Nanobody design against a DUF2249 domain-containing protein from Nitrososphaerota

Target sequence: MRIVTKESSDILSELKRLVGAYGEILEEYGGFAIKIIDERKFPWPDVCQLLLRLNHEVWIERRGDGLYMVSKPVSD

Starting nanobody, numbered sequentially along the chain: QVQLQESGGGLVQPGGSLRLSCSASGSDLDEYSFGWYRQALGKQRELVANISPFGSTTYIDSVKGRFTISRDNAKNMVYLQMNSLKPEDTAVYFCNARQIIGFGNLLIEEYWGQGTQVTVSS

This is the structural model for those sequences.
Amino acid sequence: MRIVTKESSDILSELKRLVGAYGEILEEYGGFAIKIIDERKFPWPDVCQLLLRLNHEVWIERRGDGLYMVSKPVSD
Amino acid sequence: QVQLQESGGGLVQPGGSLRLSCSASGSDLDEYSFGWYRQALGKQRELVANISPFGSTTYIDSVKGRFTISRDNAKNMVYLQMNSLKPEDTAVYFCNARQIIGFGNLLIEEYWGQGTQVTVSS
């Protein structure tokens, strides 16, 4: 059975599906902040591909409680 | 047009093992993520394990360390090795294929198998 959907909530669900227990996802300013829980098992290429295909800028930053992969929509 | 067929379910004692298989047919199967979901009687379907086109695997906490998802792209097969089975693992297990398509305005293309029953009884 084929199901095709398009929604921002479906993208969050897809991110959760990809990262599993290896990251924690927060929605921020139209993008995402994903705390890296297990650097070795975190699906770096899968998450980067998804975020870049959303036309987001993606970067890594250290915050007080750990390392994050962060994305925000490209302006204009 | 992806078709999925699960097999390998059955009755097993607690502590036992089963290996589920999912046969996939269609085009560009190497571009899909595959997952195993399960649905226990009276409950919502829940993700169990996922394997990406890049080979990355993820699991829910309750099966981590006991279940292993793998894929054989040459044979278009996806497997779920289930060890140390518990009564709470009793469910219908579904194979799933997902692909995100497009750019900017993404769509999720998703296919489901018919399911295979796993029963773990004491």
């Amino acid at each position: 059975m084929r199901i095709v959907t398009k929604e921002s909530s479906d993208i969050l669900s897809e991110l959760k599906r990809l990262v599993g227990a290896y990251g924690e996802i927060l929605e921020e300013y139209g993008g995402f902040a994903i705390k890296i829980i297990d650097e070795r098992k975190f699906p770096w290429p899968d998450v980067c591909q998804l975020l870049l295909r959303l036309n987001h800028e993606v970067w890594i930053e250290r915050r007080g409680d750990g390392l994050y992969m962060v994305s925000k929509p490209v302006s204009d | 047009q992806v078709q999925l067929q699960e097999s390998g379910g059955g009755l097993v004692q607690p502590g036992g093992s089963l290996r589920l298989s999912c046969s996939a047919s269609g085009s560009d199967l190497d571009e899909y993520s595959f997952g195993w979901y399960r649905q226990a009687l009276g409950k919502q379907r829940e993700l169990v394990a996922n394997i990406s086109p890049f080979g990355s695997t993820t699991y829910i906490d309750s099966v981590k360390g006991r279940f292993t998802i793998s894929r054989d792209n040459a044979k278009n097969m996806v497997y779920l090795q289930m060890n140390s089975l518990k009564p709470e693992d009793t469910a219908v297990y579904f194979c799933n294929a997902r692909q995100i398509i497009g750019f900017g305005n993404l769509l999720i293309e998703e296919y489901w198998g018919q399911g295979t029953q796993v029963t773990v009884s004491s």

All structures and binding effects described here are predicted by computation, not measured in the laboratory.

1. The first candidate is F54R/T57Y/N105Y. In the nanobody's CDR2, F54 packs against target P45, D46 and Q49 and T57 grazes target Y22, while N105 in CDR3 has no stable contact. Predicted affinity falls, so the starting sequence remains the working design. The candidate has no reliable pose; replacing a packed ring with a flexible cation may hurt, but the three changes cannot be separated.

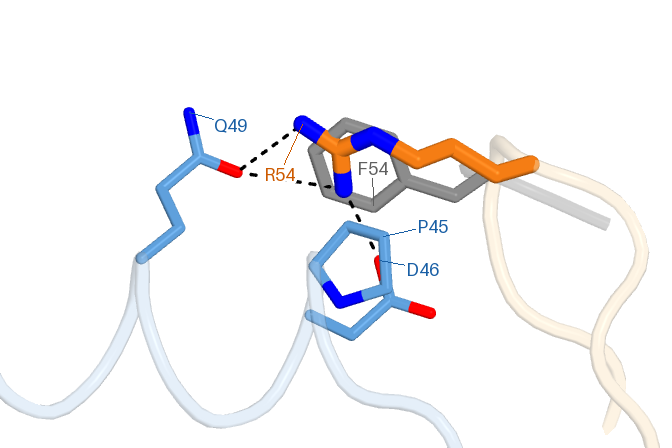
F54R beside target P45, D46 and Q49, with the old side chain gray, the new one orange and target residues blue. Dashes in these pictures mark polar contacts in a single prediction; the text follows the consensus of the predictions, so the two can differ.

2. N96Y/L106M/I108Q alters CDR3, where N96 has no lasting contact, L106 lies against target I11, R53 and L54, and I108 brushes target I3, V4 and D10. The set is predicted to diminish binding greatly and is dropped. No convincing complex emerges, leaving disturbed hydrophobic packing as just one possible cause.

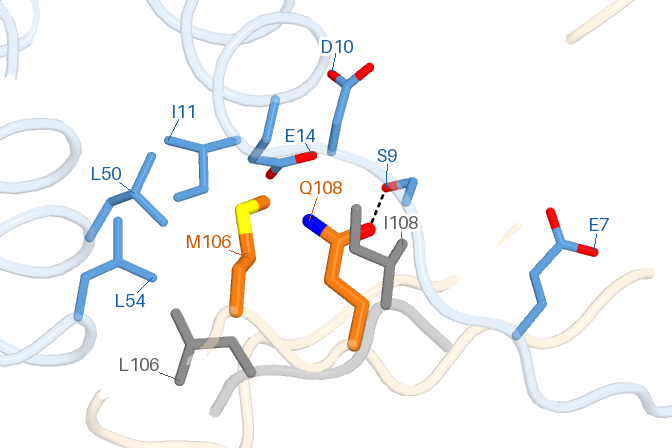
L106M and I108Q near target D10, I11, L50 and L54.

3. F54Y/T58V/R98Y changes the CDR2 ring, a threonine that skims target R17 and L18, and a CDR3 arginine that forms a salt bridge with target E14 while lying against the like-charged R17. Predicted affinity falls sharply, and the candidate is discarded. Its placement is uncertain, but tyrosine cannot make that salt bridge, which may be part of the cost.

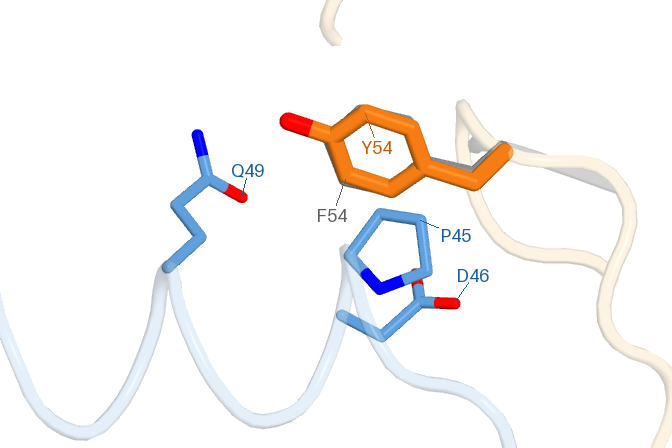
F54Y with target P45, D46 and Q49.

4. T58N/I101V/E109Y replaces three lightly engaged residues: T58 near target R17 and L18, and, in CDR3, I101 near target R53 and E109 near target R2 and I3. This is predicted to boost binding and becomes the working design. N58 hydrogen-bonds to the backbone of target R17 and L18 and packs against Y22, Y109 rests on target E7, and V101 stays peripheral. The longer amide and the new ring plausibly outweigh a lost hydrogen bond between nanobody S56 and target D46, though neither is tested alone.

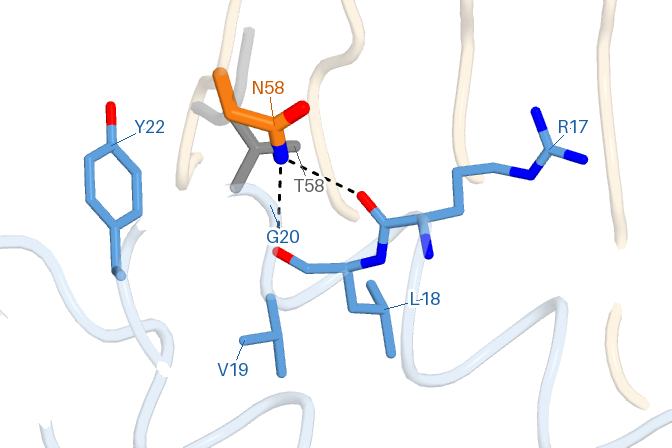
T58N beside target R17, L18 and Y22.

5. L106K puts a charge in place of the leucine that meets target I11, R53 and L54. It is expected to reduce affinity, so leucine stays. Of those partners, lysine keeps only I11, and gains elsewhere, including a salt bridge from nanobody E31 to target R53, do not compensate. A cation probably suits this largely hydrophobic patch poorly, especially beside an arginine.

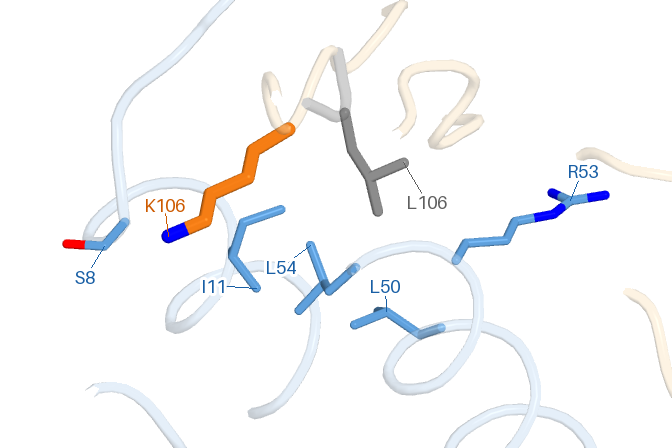
L106K with target I11, R53 and L54.

6. S52R lengthens a small CDR2 residue that sits against target D46 and hydrogen-bonds to it. The change is predicted to be severely damaging and is not kept. Arginine still touches D46 but forms no salt bridge, reaching instead to the backbone of target R17 and L18. Nanobody N58 loses both its bonds there, so although S56 regains its bond to D46, the large side chain seems to displace a useful neighbor.

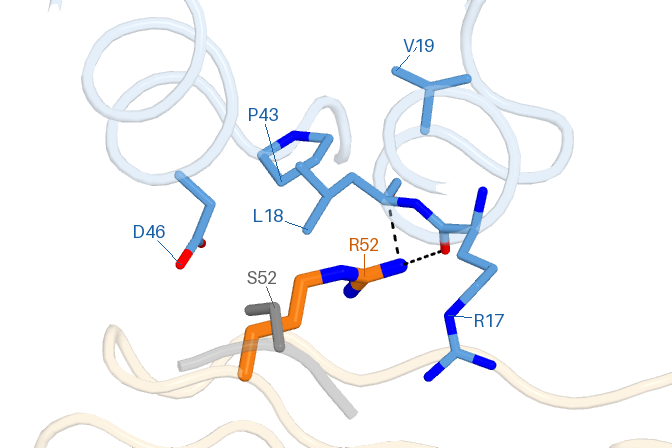
S52R among target R17, L18 and D46.

7. L107F enlarges a CDR3 leucine that leans on target E7. It is predicted to be tolerated, with no advantage, and the working design stands. The ring only grazes target V4 and K6, suggesting that the packing on E7 matters little.

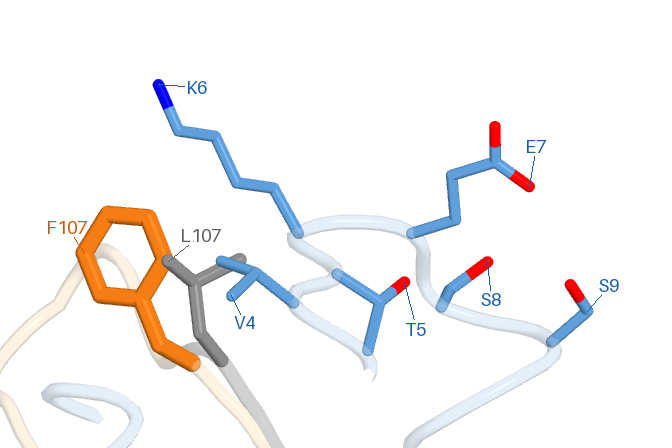
L107F near target V4, K6 and E7.

8. S52K/F54W/I100Q/L106F changes four contact residues. S52 and F54 engage target D46 and its surroundings, I100 in CDR3 packs against target E14, L50 and R53, and L106 covers target I11, R53 and L54. Predicted affinity falls steeply, and the set is rejected. Without a dependable pose, crowding from the larger side chains and lost hydrophobic character at 100 are both only guesses.

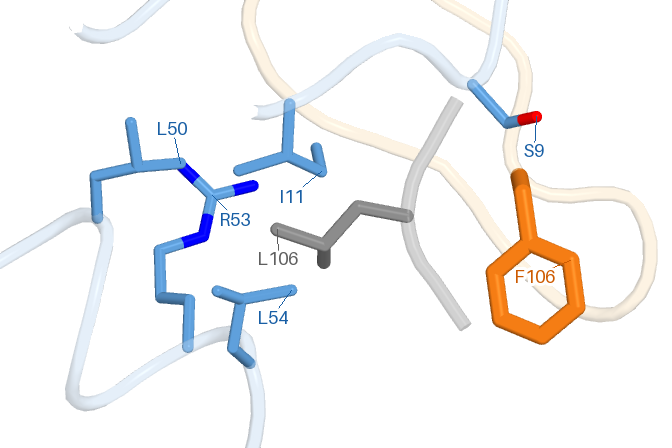
L106F overlaid on the working design's pose, with target I11, R53 and L54.

9. In P53D/F103I/G104P/L106G, the CDR2 proline lightly touches target D46. In CDR3, F103 lies on target R53 and N55, G104 makes a backbone-to-backbone hydrogen bond with that arginine, and L106 packs alongside. The combination is expected to reduce affinity greatly and is abandoned. No pose can be trusted, but proline lacks a backbone NH and restricts the loop, glycine removes the leucine's packing, and aspartate could repel D46.

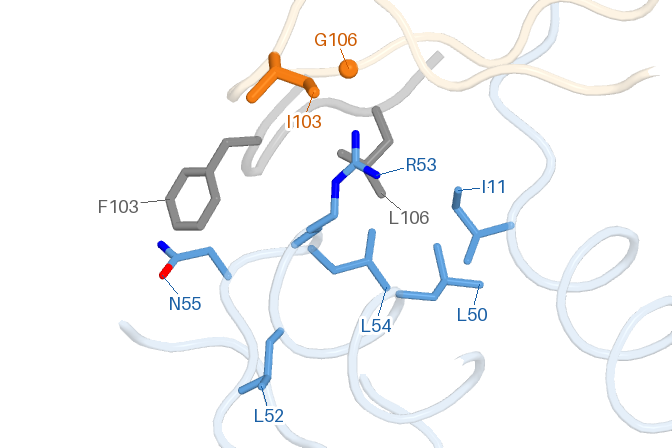
L106G and F103I overlaid on the working design's pose, with target I11, R53, L54 and N55.

10. S33N/N58Q/V101I/L106I is a conservative set. S33 in CDR1 and V101 just reach target E14 and R53 respectively, N58 bonds to the target backbone at R17 and L18, and L106 occupies its hydrophobic patch. Predicted affinity is essentially unchanged, so none is adopted. Q58 keeps the bond to L18 and the packing on target Y22, I106 retains all the leucine's partners, and N33 and I101 remain marginal. Similar chemistry appears to preserve the fit.

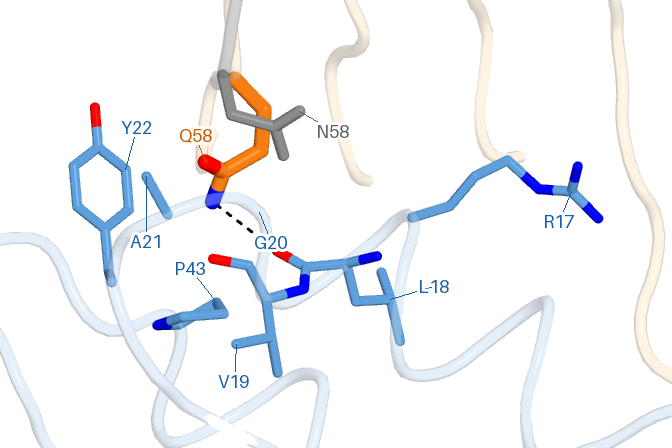
N58Q beside target R17, L18 and Y22.

11. F54Y/T57D/G102E adds a hydroxyl to the ring on target P45, D46 and Q49, and places acids at T57, near target Y22, and CDR3's G102, near target R53. It is predicted to diminish binding markedly and is set aside. Y54 loses Q49, D57 gains a backbone hydrogen bond to Y22, and E102 finds no salt bridge. Nanobody G104 loses its bond to R53 and F103 leaves target N55, so a shifted CDR3 tip may be costly despite new contacts farther along the loop.

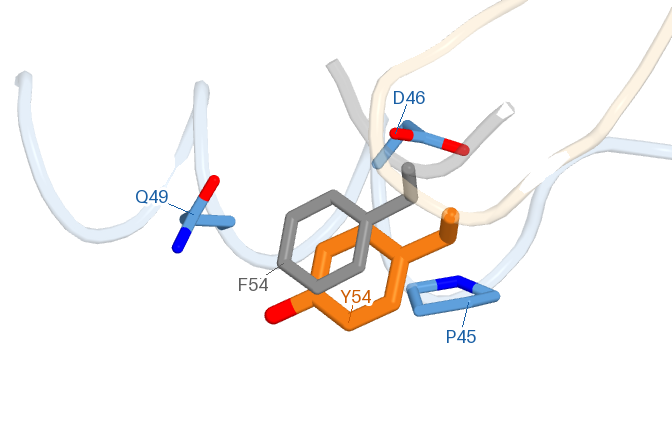
F54Y against target P45, D46 and Q49.

12. N58T/L107K/Y109E restores two starting residues and adds a lysine. Beforehand, N58 bonds to the backbone of target R17 and L18, while L107 and Y109 both rest on target E7. Predicted affinity falls, and the working design is retained. All three replacements make only glancing contacts, and K107 does not pair with E7. This supports the value of N58, Y109 or both, although the lysine may share the blame.

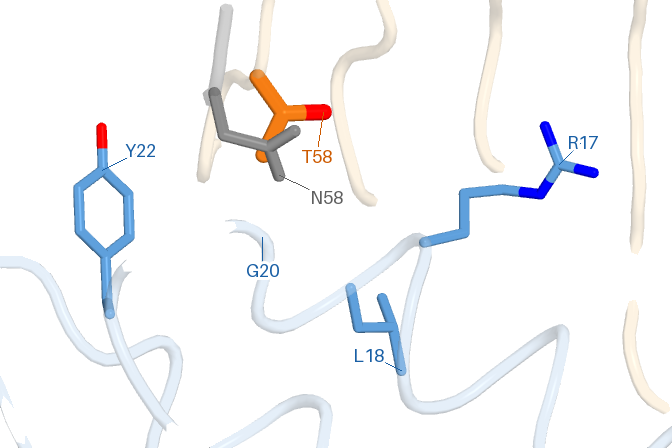
N58T near target R17, L18 and Y22.

13. E110Y replaces a CDR3 glutamate whose backbone hydrogen-bonds to the backbone of target K6. The change is predicted to be advantageous and joins the working design. Tyrosine hydrogen-bonds to target D10 and R17, probably helped by its reach and a hydroxyl that can both donate and accept. Nanobody S33 also gains a bond to target E14, and framework L47 and CDR3's I108 settle against target R17 and D10 respectively, though I100 loses its packing on E14.

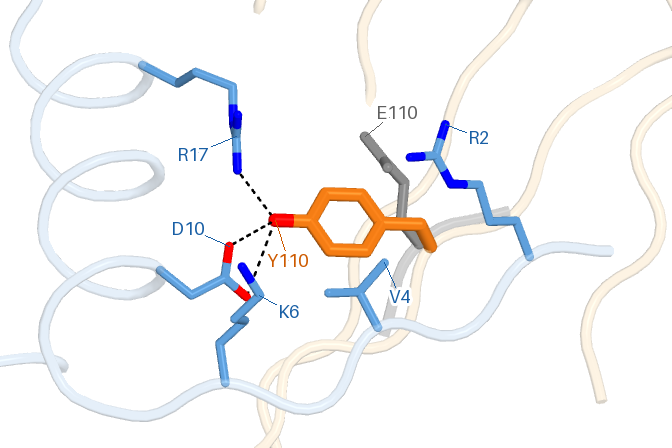
E110Y with target K6, D10 and R17.

14. D30S/N50V/I108M/Y110E includes a reversal of that change. D30 in CDR1 has no regular partner, N50 in CDR2 now only skims target R17 and L18, I108 packs against target D10 and I11, and Y110 bonds to target D10 and R17. The set is expected to enhance affinity and becomes the working design. V50 packs on R17 and M108 on D10, while S30 stays free and E110 is marginal. Nanobody S33, framework Y37 and N96 all gain hydrogen bonds to R17. Better enclosure of this arginine may more than repay the lost tyrosine, but no single change can be credited.

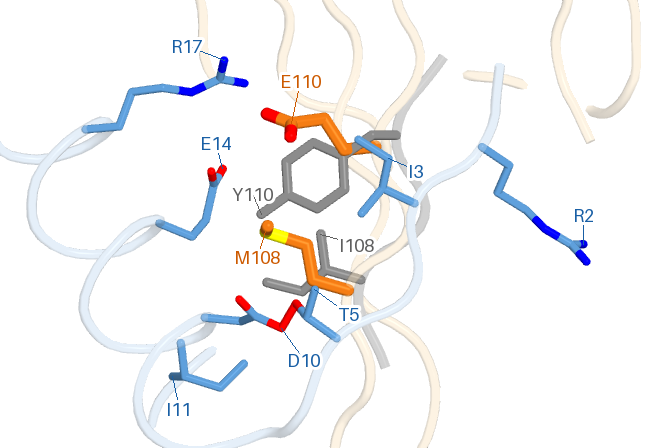
I108M and Y110E near target D10, I11 and R17.

15. L106W brings a large ring to the leucine's site on target I11, R53 and L54. It is predicted to diminish binding and is not carried forward. Tryptophan keeps I11 and L54 and reaches target K6 and E7, but leaves R53, which also loses packing from nanobody I100 and a backbone bond from G102. Despite gains elsewhere, including the salt bridge from nanobody E31 to R53, the bulk seems to loosen CDR3's hold on this arginine.

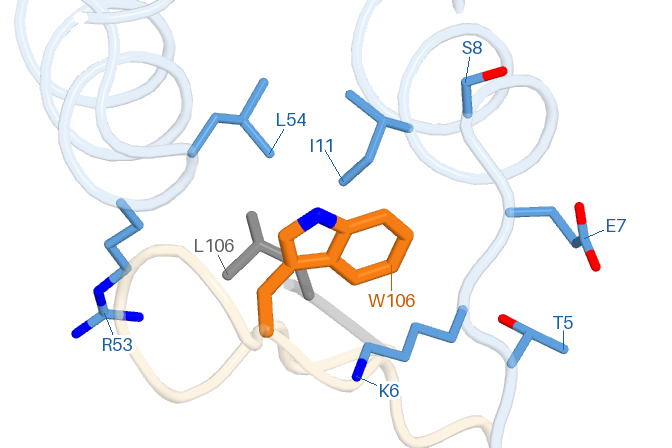
L106W among target K6, E7, I11, R53 and L54.

16. V50I/F103M/Y111F changes the valine on target R17, the ring on target R53 and N55, and a CDR3 tyrosine that grazes target M1 and R2. Predicted affinity falls, so the earlier residues stay. I50 adds contact with target L18 and F111 has no stable partner. M103 keeps R53 but loses N55, and nanobody I100 stops packing on R53. Weaker coverage of that arginine is again a plausible cause.

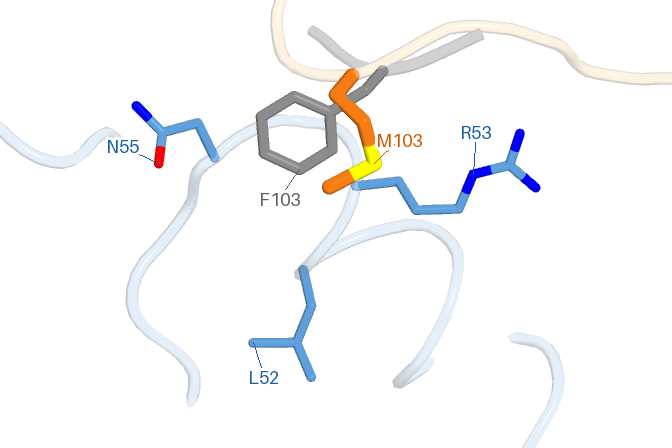
F103M beside target R53 and N55.

17. Y111W enlarges the tyrosine lying loosely by target M1 and R2. The predicted effect is neutral, and tyrosine is kept. Tryptophan does pack against M1, but contact with a probably mobile chain end seems to be worth little.

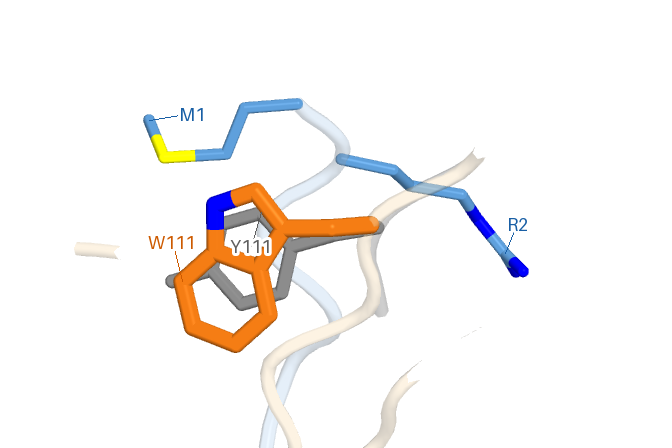
Y111W with target M1 and R2.

18. F34R/Y109W/E110F changes residues with only faint contacts: F34 in CDR1 with target R17, Y109 now with target I3 and V4, and E110 with target R2 and I3. The combination is predicted to be highly damaging and is rejected. None of the new residues holds a contact, and the nanobody loses the S33 bond to target E14, L47 packing on target R17 and S52 packing on target D46. Position 34 usually points into a nanobody's core, so arginine there may distort the binding surface.

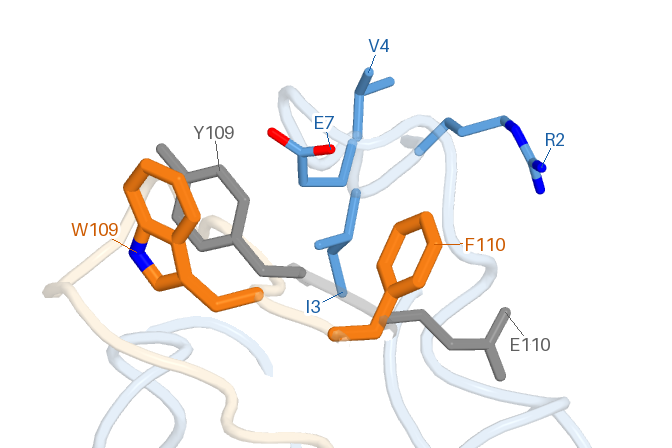
E110F and Y109W near target R2, I3, V4 and E7.

The best design overall is candidate 14, which carries D30S/N50V/T58N/I101V/I108M/E109Y. It has a confidently modelled interface and is predicted to bind much more strongly than the starting nanobody.

Final sequence: QVQLQESGGGLVQPGGSLRLSCSASGSDLSEYSFGWYRQALGKQRELVAVISPFGSTNYIDSVKGRFTISRDNAKNMVYLQMNSLKPEDTAVYFCNARQIVGFGNLLMYEYWGQGTQVTVSS

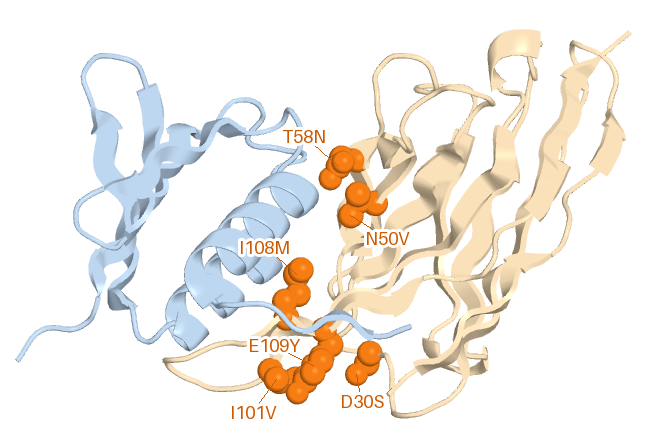
The final complex, with the target pale blue, the nanobody pale orange and side chains that differ from the start as orange spheres.

The predictions favor a binder that surrounds two target arginines. R17 takes hydrogen bonds from nanobody S33, Y37 and N96 and packing from L47, V50 and R98, while S33 and R98 also engage target E14. An amide at nanobody position 58 suits the target backbone at R17 and L18. Target R53 is held by the backbone of nanobody G102 and G104 and by hydrophobic I100, F103 and L106. Position 106 appears to need a medium-sized branched aliphatic side chain, leucine or isoleucine, which also covers target I11 and L54.

At target D46, the models favor a small hydrogen-bonding serine at nanobody position 52, with F54 packed beside it. Every candidate replacing F54 has lower predicted affinity, though always with other changes present. The clearest things to avoid are arginine at 52 and lysine or tryptophan at 106, and changes that disturb the CDR3 tip also look risky. Larger rings at 107 and 111 bring no predicted gain, whereas tyrosine at 110 helps in one background but is absent from the best design.